Designing a minibinder against a mannitol phosphotransferase IIA component

Here is the target, the mannitol-specific phosphotransferase enzyme IIA component from Helcococcus, or possibly one domain of it: MSKISVEKENIFLNLSKVTKEEAIRMAGNKLLEAGYVADGYVESMLYRENIMSTYMGSGVALPHGDRESEQLIIESGIVFLQFKEGIDFGDGNIAEIVIASSGKGNNHLKILASLATLLKRDEILNTFTSSNSVDEIYEILRNNIK

And here is the 78-residue binder we start from: MSAFEKTVDTLRKIVDSNISGELGRIFKEHIKKLAEATSEESRKEQAKKLFEELEKNIDKLSYDAIDLFALAKVLGYN

In silico complex, binder last:
């Protein structure tokens, strides 16, 4: 069993377009509310994005904290945000899907690598950007995040 | 410097700073082949190979390797 928390309550579809900062704050505040991270992690996520964007290509960004924020992580989890109109991540990079994550050390790397691997599949990308079903997104994430 | 050249330079810096020994040498060789690629198709091919090597060795990597996955994904699967 994966120790990552994937919960339907952390899947938000059909969100209105906002700025990159607002999207990252929204996702990070949900990690905080779920008890996955401590205070300061949202600011670490914003700082991390400014060092080098967490845009992963193909319409997806994976915001996360920097190395110095590891001690703020309480448990592994993700928050899924769908912005069908797209969020401008800069340099022509538009994200329709923003998945924020928390995790410690190697486990966090494995979460992000699993997401990156899953997102190589066009059928998954199409589902993530077009679905209106929280249950559909939840089942894909639950079955594929290791 | 082009966007591609900047990305390759960033990959080098990450490996040089964070990954030593034989594994570091393996990633540097992949980055060298990526840097030497001259067509978009060969660049994508080499980036995919780097991504696959990162996946193969994930248990030996630390949090600092996150950006290697991100950059390789963008170059190979964008």
């Amino acid at each position: 069993m994966s120790k990552i928390s994937v919960e339907k309550e952390n899947i938000f579809l059909n969100l209105s377009k906002v700025t990159k900062e607002e999207a990252i704050r929204m996702a990070g505040n949900k990690l905080l509310e779920a008890g996955y991270v401590a205070d300061g992690y949202v600011e670490s996520m914003l700082y991390r994005e400014n060092i080098m964007s967490t845009y992963m290509g193909s319409g997806v960004a994976l915001p996360h904290g920097d190395r110095e924020s590891e001690q703020l992580i309480i448990e592994s989890g993700i928050v899924f945000l769908q912005f069908k109109e797209g969020i401008d991540f800069g340099d022509g990079n538009i994200a329709e899907i923003v998945i924020a994550s928390s995790g410690k050390g190697n486990n966090h790397l494995k979460i992000l690598a699993s997401l990156a691997t899953l997102l190589k599949r066009d059928e998954i990308l199409n589902t993530f950007t077009s679905s209106n079903s929280v249950d559909e997104i939840y089942e894909i994430l639950r079955n594929n995040i290791k | 410097m082009s966007a591609f050249e900047k990305t390759v330079d960033t990959l080098r810096k990450i490996v040089d700073s964070n990954i030593s020994g034989e594994l570091g040498r393996i990633f540097k060789e992949h980055i060298k082949k990526l840097a030497e690629a001259t067509s978009e198709e060969s660049r994508k091919e080499q980036a995919k190979k780097l991504f696959e090597e990162l996946e193969k060795n994930i248990d030996k990597l630390s949090y600092d390797a996150i950006d290697l996955f991100a950059l390789a994904k963008v170059l190979g699967y964008n």

The site on the target has a hydrophobic middle, formed by M52, M56, L109, L112, A113 and A116. Around it lie the basic residues R48, R67 and K120, and loops that expose backbone near S58 and G65. The binder meets this surface with its third and fourth helices. All the structures are computed, and each effect comes from scoring a modelled interface, with no experiment behind it. We compare every step with the parent sequence, meaning the best design up to that point.

We begin with L71E, in the binder's fourth helix, where the leucine rests against the target's M52. The predicted effect is strongly negative. No reliable binding pose emerges, probably because a carboxylate is a poor partner for methionine and is costly to take out of water.

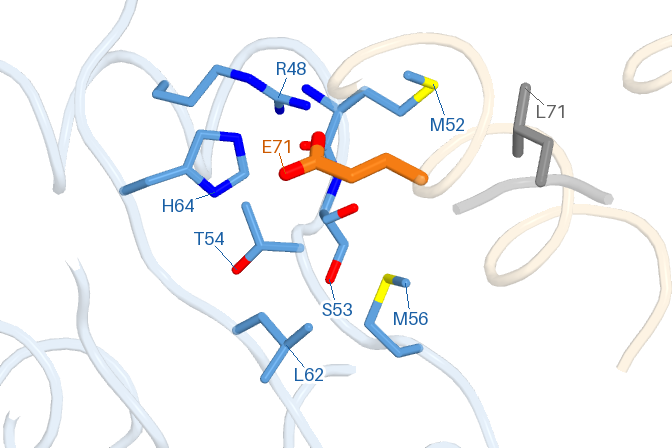
L71E laid onto the parent's pose near target R48, M52 and M56, with the old side chain gray, the new one orange and target residues blue. Throughout, dashed lines are the polar contacts of just the one model drawn; the text counts only contacts that most of the models share.

Next door, A70E replaces an alanine that sits against the target's M56. This variant is inferior by the score, and its placement on the target is uncertain. The likely trouble is again a charge, along with extra bulk, beside the methionines.

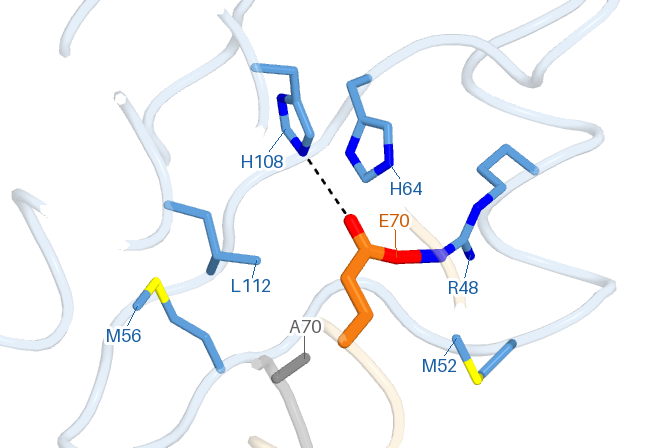
A70E with target M52, M56 and L112.

A65I enlarges a fourth-helix residue that only grazes the target's L109. The modelled interface deteriorates sharply, leaving no dependable pose. A light contact need not mean spare room, and a branched side chain may crowd the interface or the binder's own helices.

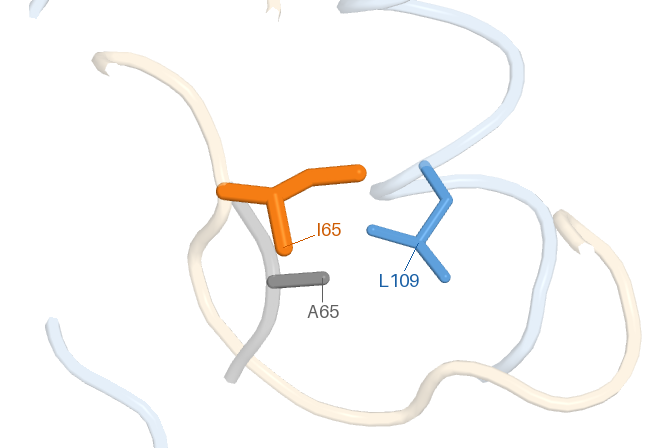
A65I beside target L109.

Near the end of that helix, Y77 lies against the target's K120 and makes a backbone hydrogen bond to S58. With Y77V, the binder is predicted to bind much more weakly. We have no trustworthy pose to inspect, but valine is presumably too short to cover the lysine's hydrocarbon stem as a ring can.

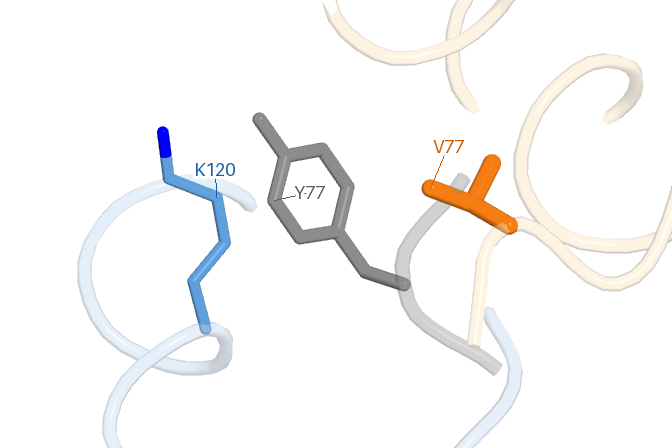
Y77V superimposed on the parent's pose, with target K120.

Y63E takes us to the other end of the helix, where the tyrosine contacts the target's R67 and H108 and hydrogen-bonds to the backbone of G65. The predicted effect is negative. The glutamate does hydrogen-bond to H108, and its backbone to N106, but the R67 and G65 contacts go, as does a salt bridge from binder D59 to target K110. The new polar contacts apparently cannot make up for the ring.

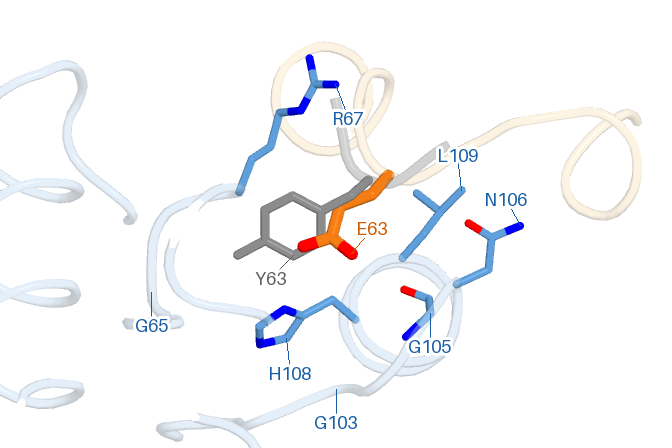
Y63E among target G65, R67, N106 and H108.

In the third helix, E55N changes a glutamate that forms a salt bridge with the target's K120 and a hydrogen bond with T117. The result is far inferior by the score, with no convincing pose. Asparagine is neutral and shorter, so it probably offers neither the charge nor the reach these partners need.

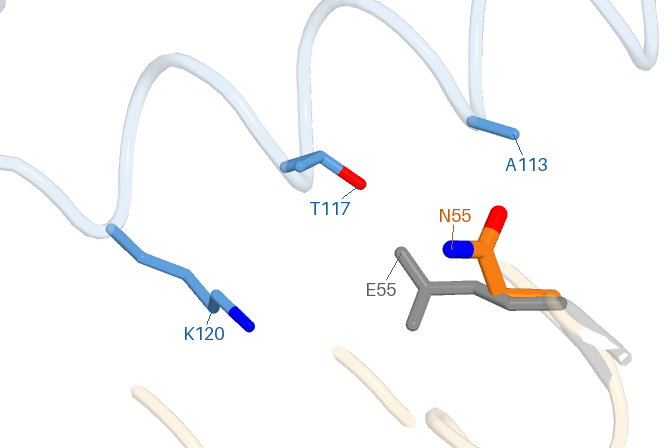
E55N with target T117 and K120.

N78D alters the binder's terminal residue, which just brushes the target's G57 and S58. The modelled interface improves. The aspartate settles against G57 and hydrogen-bonds to both the side chain and the backbone of S58, plausibly because a carboxylate is a stronger acceptor than an amide. Binder K73 also bonds to S58 now, although a few contacts elsewhere lapse, including L71 with target M52. We carry D78 forward in the parent sequence.

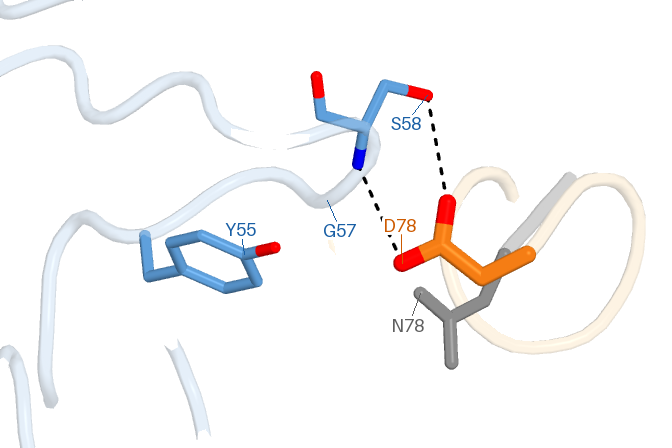
N78D beside target Y55, G57 and S58.

Over in the first helix, T10E changes a threonine that makes only glancing contact with the target's M52. The variant is predicted to bind far more weakly and cannot be placed with confidence. So faint a contact explains little, though an acid near the methionines may again be the problem.

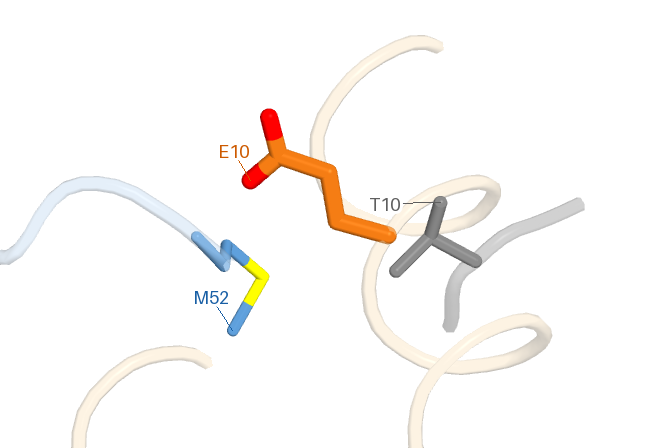
T10E near target M52.

V74I adds a single carbon to a fourth-helix valine that leans on the target's M56. The predicted effect is strongly negative. Isoleucine still meets M56, but farther along the binder, Y63 and I66 lose the contacts they have in this parent with target H64, and L61 loses its backbone hydrogen bond to N106. Perhaps the extra bulk shifts the whole helix.

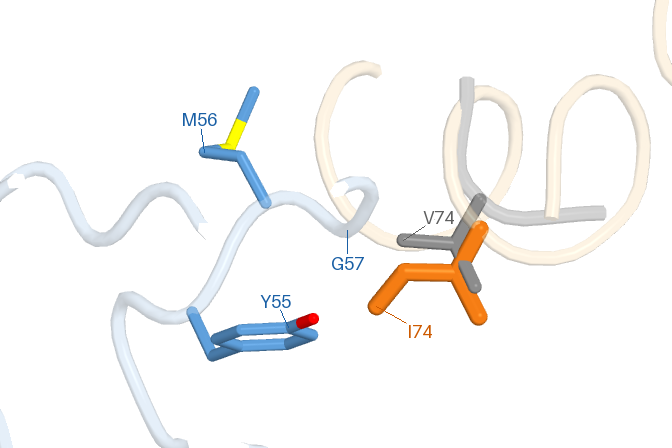
V74I with target Y55, M56 and G57.

I66G removes a fourth-helix side chain that touches the target's H64, H108, L109 and L112. This design is predicted to bind more tightly. Glycine barely reaches the two leucines, and the binder's hydrogen bonds to G65 and N106 disappear, while its K73 gains contact with M56 and L119. Glycine usually destabilizes a helix, and the contacts do not really explain the gain, though less bulk may let the helix seat differently. G66 joins D78 in the parent sequence.

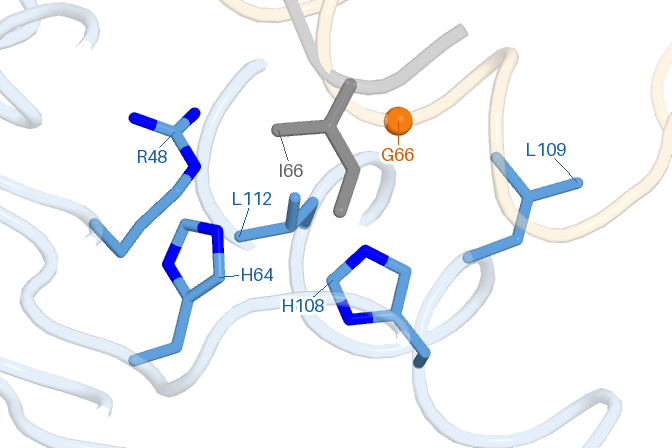
I66G facing target H64, H108, L109 and L112.

Back in the third helix, I58W puts a large indole where isoleucine nestles against the target's L109. The modelled interface deteriorates badly, and no credible pose remains. The ring is probably too big for the space alongside that target helix.

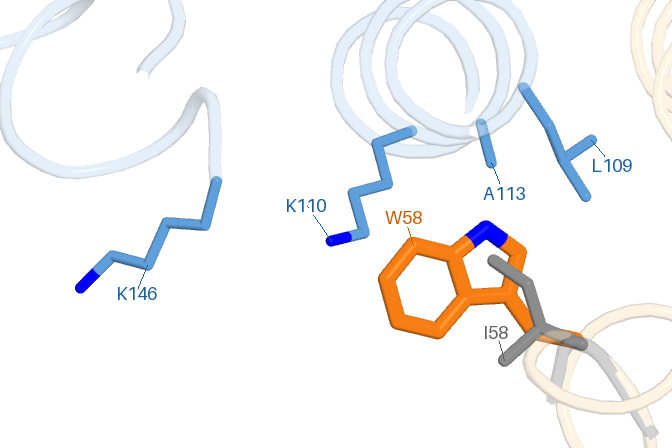
I58W placed on the parent's pose, with target L109, K110 and A113.

K73R keeps a positive charge in the fourth helix. The lysine lies across the target's M56, A116 and L119, and hydrogen-bonds to S58 and the backbone of M56. By the score, the variant is much inferior. Arginine retains those hydrogen bonds and adds one to the backbone of L119, although it stops packing against M56. The contacts hardly account for so large a drop, but the broad guanidinium may fit less well than a compact amine.

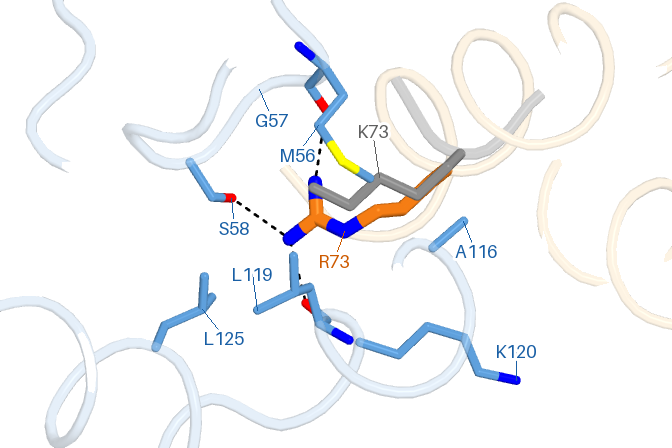
K73R among target M56, S58, A116 and L119.

With A65L we return to the alanine at the edge of the target's L109. The predicted effect is heavily negative, and the pose is unresolved. Leucine suits helices better than isoleucine does, so their shared outcome points toward size as the cause.

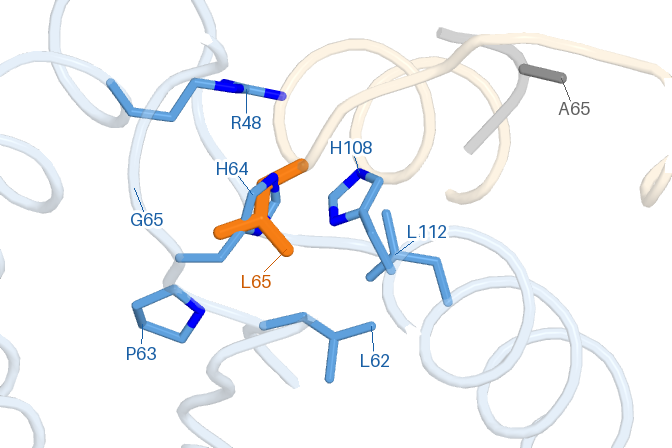
A65L overlaid on the parent's pose, with target H64, H108 and L112.

Y63K exchanges the tyrosine, which in this parent rests on the target's R67 and H108, for a flexible cation. It is predicted to bind much more weakly. No firm pose is found, and we can infer that the loss of the ring is compounded by repulsion from R67.

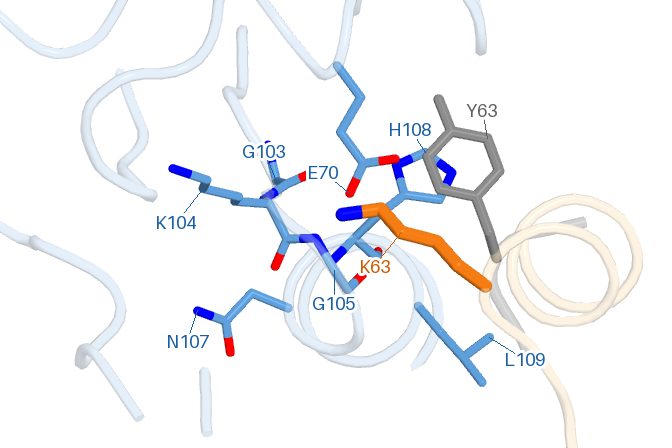
Y63K set on the parent's pose, near target E70, H108 and L109.

Y63Q offers the same two target residues a neutral amide in place of the tyrosine. The modelled interface deteriorates severely, again without a reliable pose. Acidic, basic and neutral replacements have now all fallen short, which suggests that the flat aromatic surface is what matters.

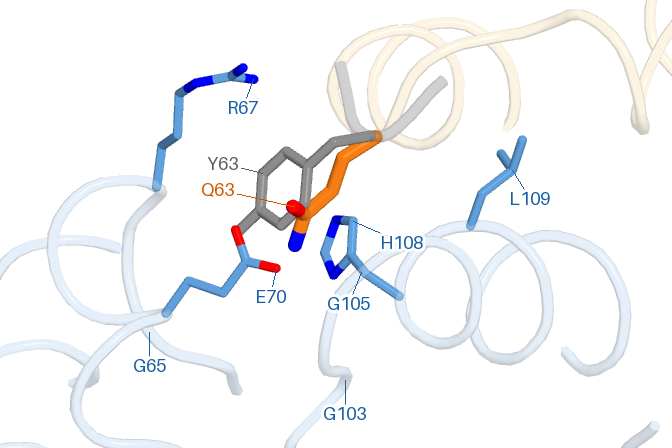
Y63Q laid onto the parent's pose, with target G65, R67 and H108.

A65W brings an aromatic side chain to the alanine position that skims the target's L109. It is far inferior by the score and has no well-defined pose. As with isoleucine and leucine, the simplest reading is lack of room.

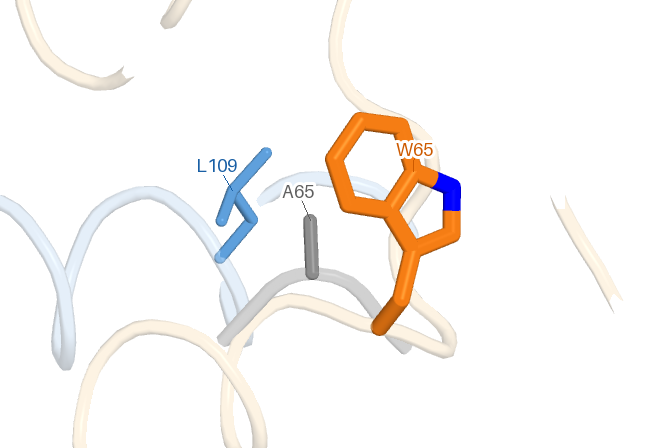
A65W superimposed on the parent's pose, beside target L109.

Y77E places an acid where the tyrosine covers the target's K120. The predicted effect is strongly negative. The glutamate scarcely touches the lysine, while binder E55 loses its salt bridge to K120 and binder K73 its hydrogen bond to M56. Taken with the valine, this suggests that the ring supports K120 in a way that an opposite charge does not.

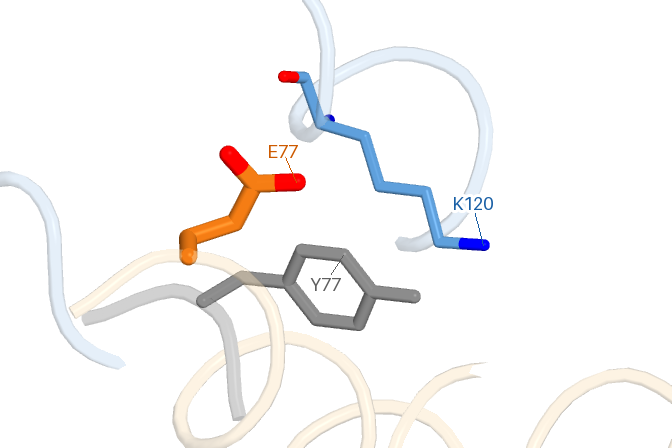
Y77E next to target K120.

D64E lengthens an acid, early in the fourth helix, that forms a salt bridge with the target's R67. The modelled interface improves. The bridge persists, and the neighboring binder residue Y63 gains a hydrogen bond to the backbone of R67. The extra methylene may give the pair slack enough for the tyrosine to settle. E64 enters the parent sequence.

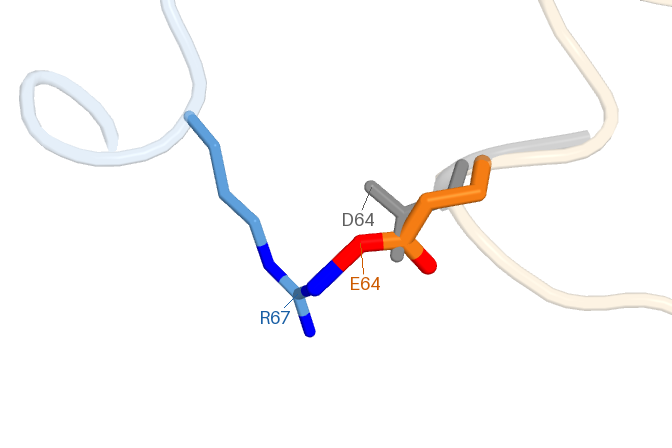
D64E with target R67.

The best design overall is therefore D64E/I66G/N78D, which has a confidently modelled interface and is predicted to bind much more tightly than the starting binder.

Its sequence is: MSAFEKTVDTLRKIVDSNISGELGRIFKEHIKKLAEATSEESRKEQAKKLFEELEKNIDKLSYEAGDLFALAKVLGYD

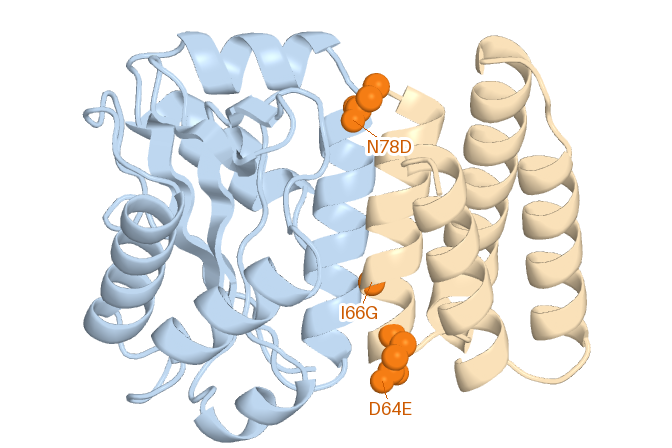
The whole final complex, with the target pale blue, the binder pale orange and the side chains that differ from the start as orange spheres.

So what does this target want from a binder? In the middle of the site, the predictions favor closely fitted hydrophobic residues: I58 against target L109, L71 against M52 and V74 against M56. Binder F51 and F69 also lie on the target helix carrying L109 and A116, though neither is varied here. Small residues are preferred at binder positions 65 and 66, and tyrosines at 63 and 77, where the rings meet target R67, H108 and K120.

Around the rim, the predictions favor acids of the right reach: E55 for target K120 and T117, E64 for R67, and D78 for the S58 loop. Binder D67, also untested, pairs with R48, and lysine is preferred over arginine at position 73. The models argue against acids beside the methionines, added bulk at binder positions 58, 65 and 74, and giving up either of those tyrosines for a smaller or more polar side chain.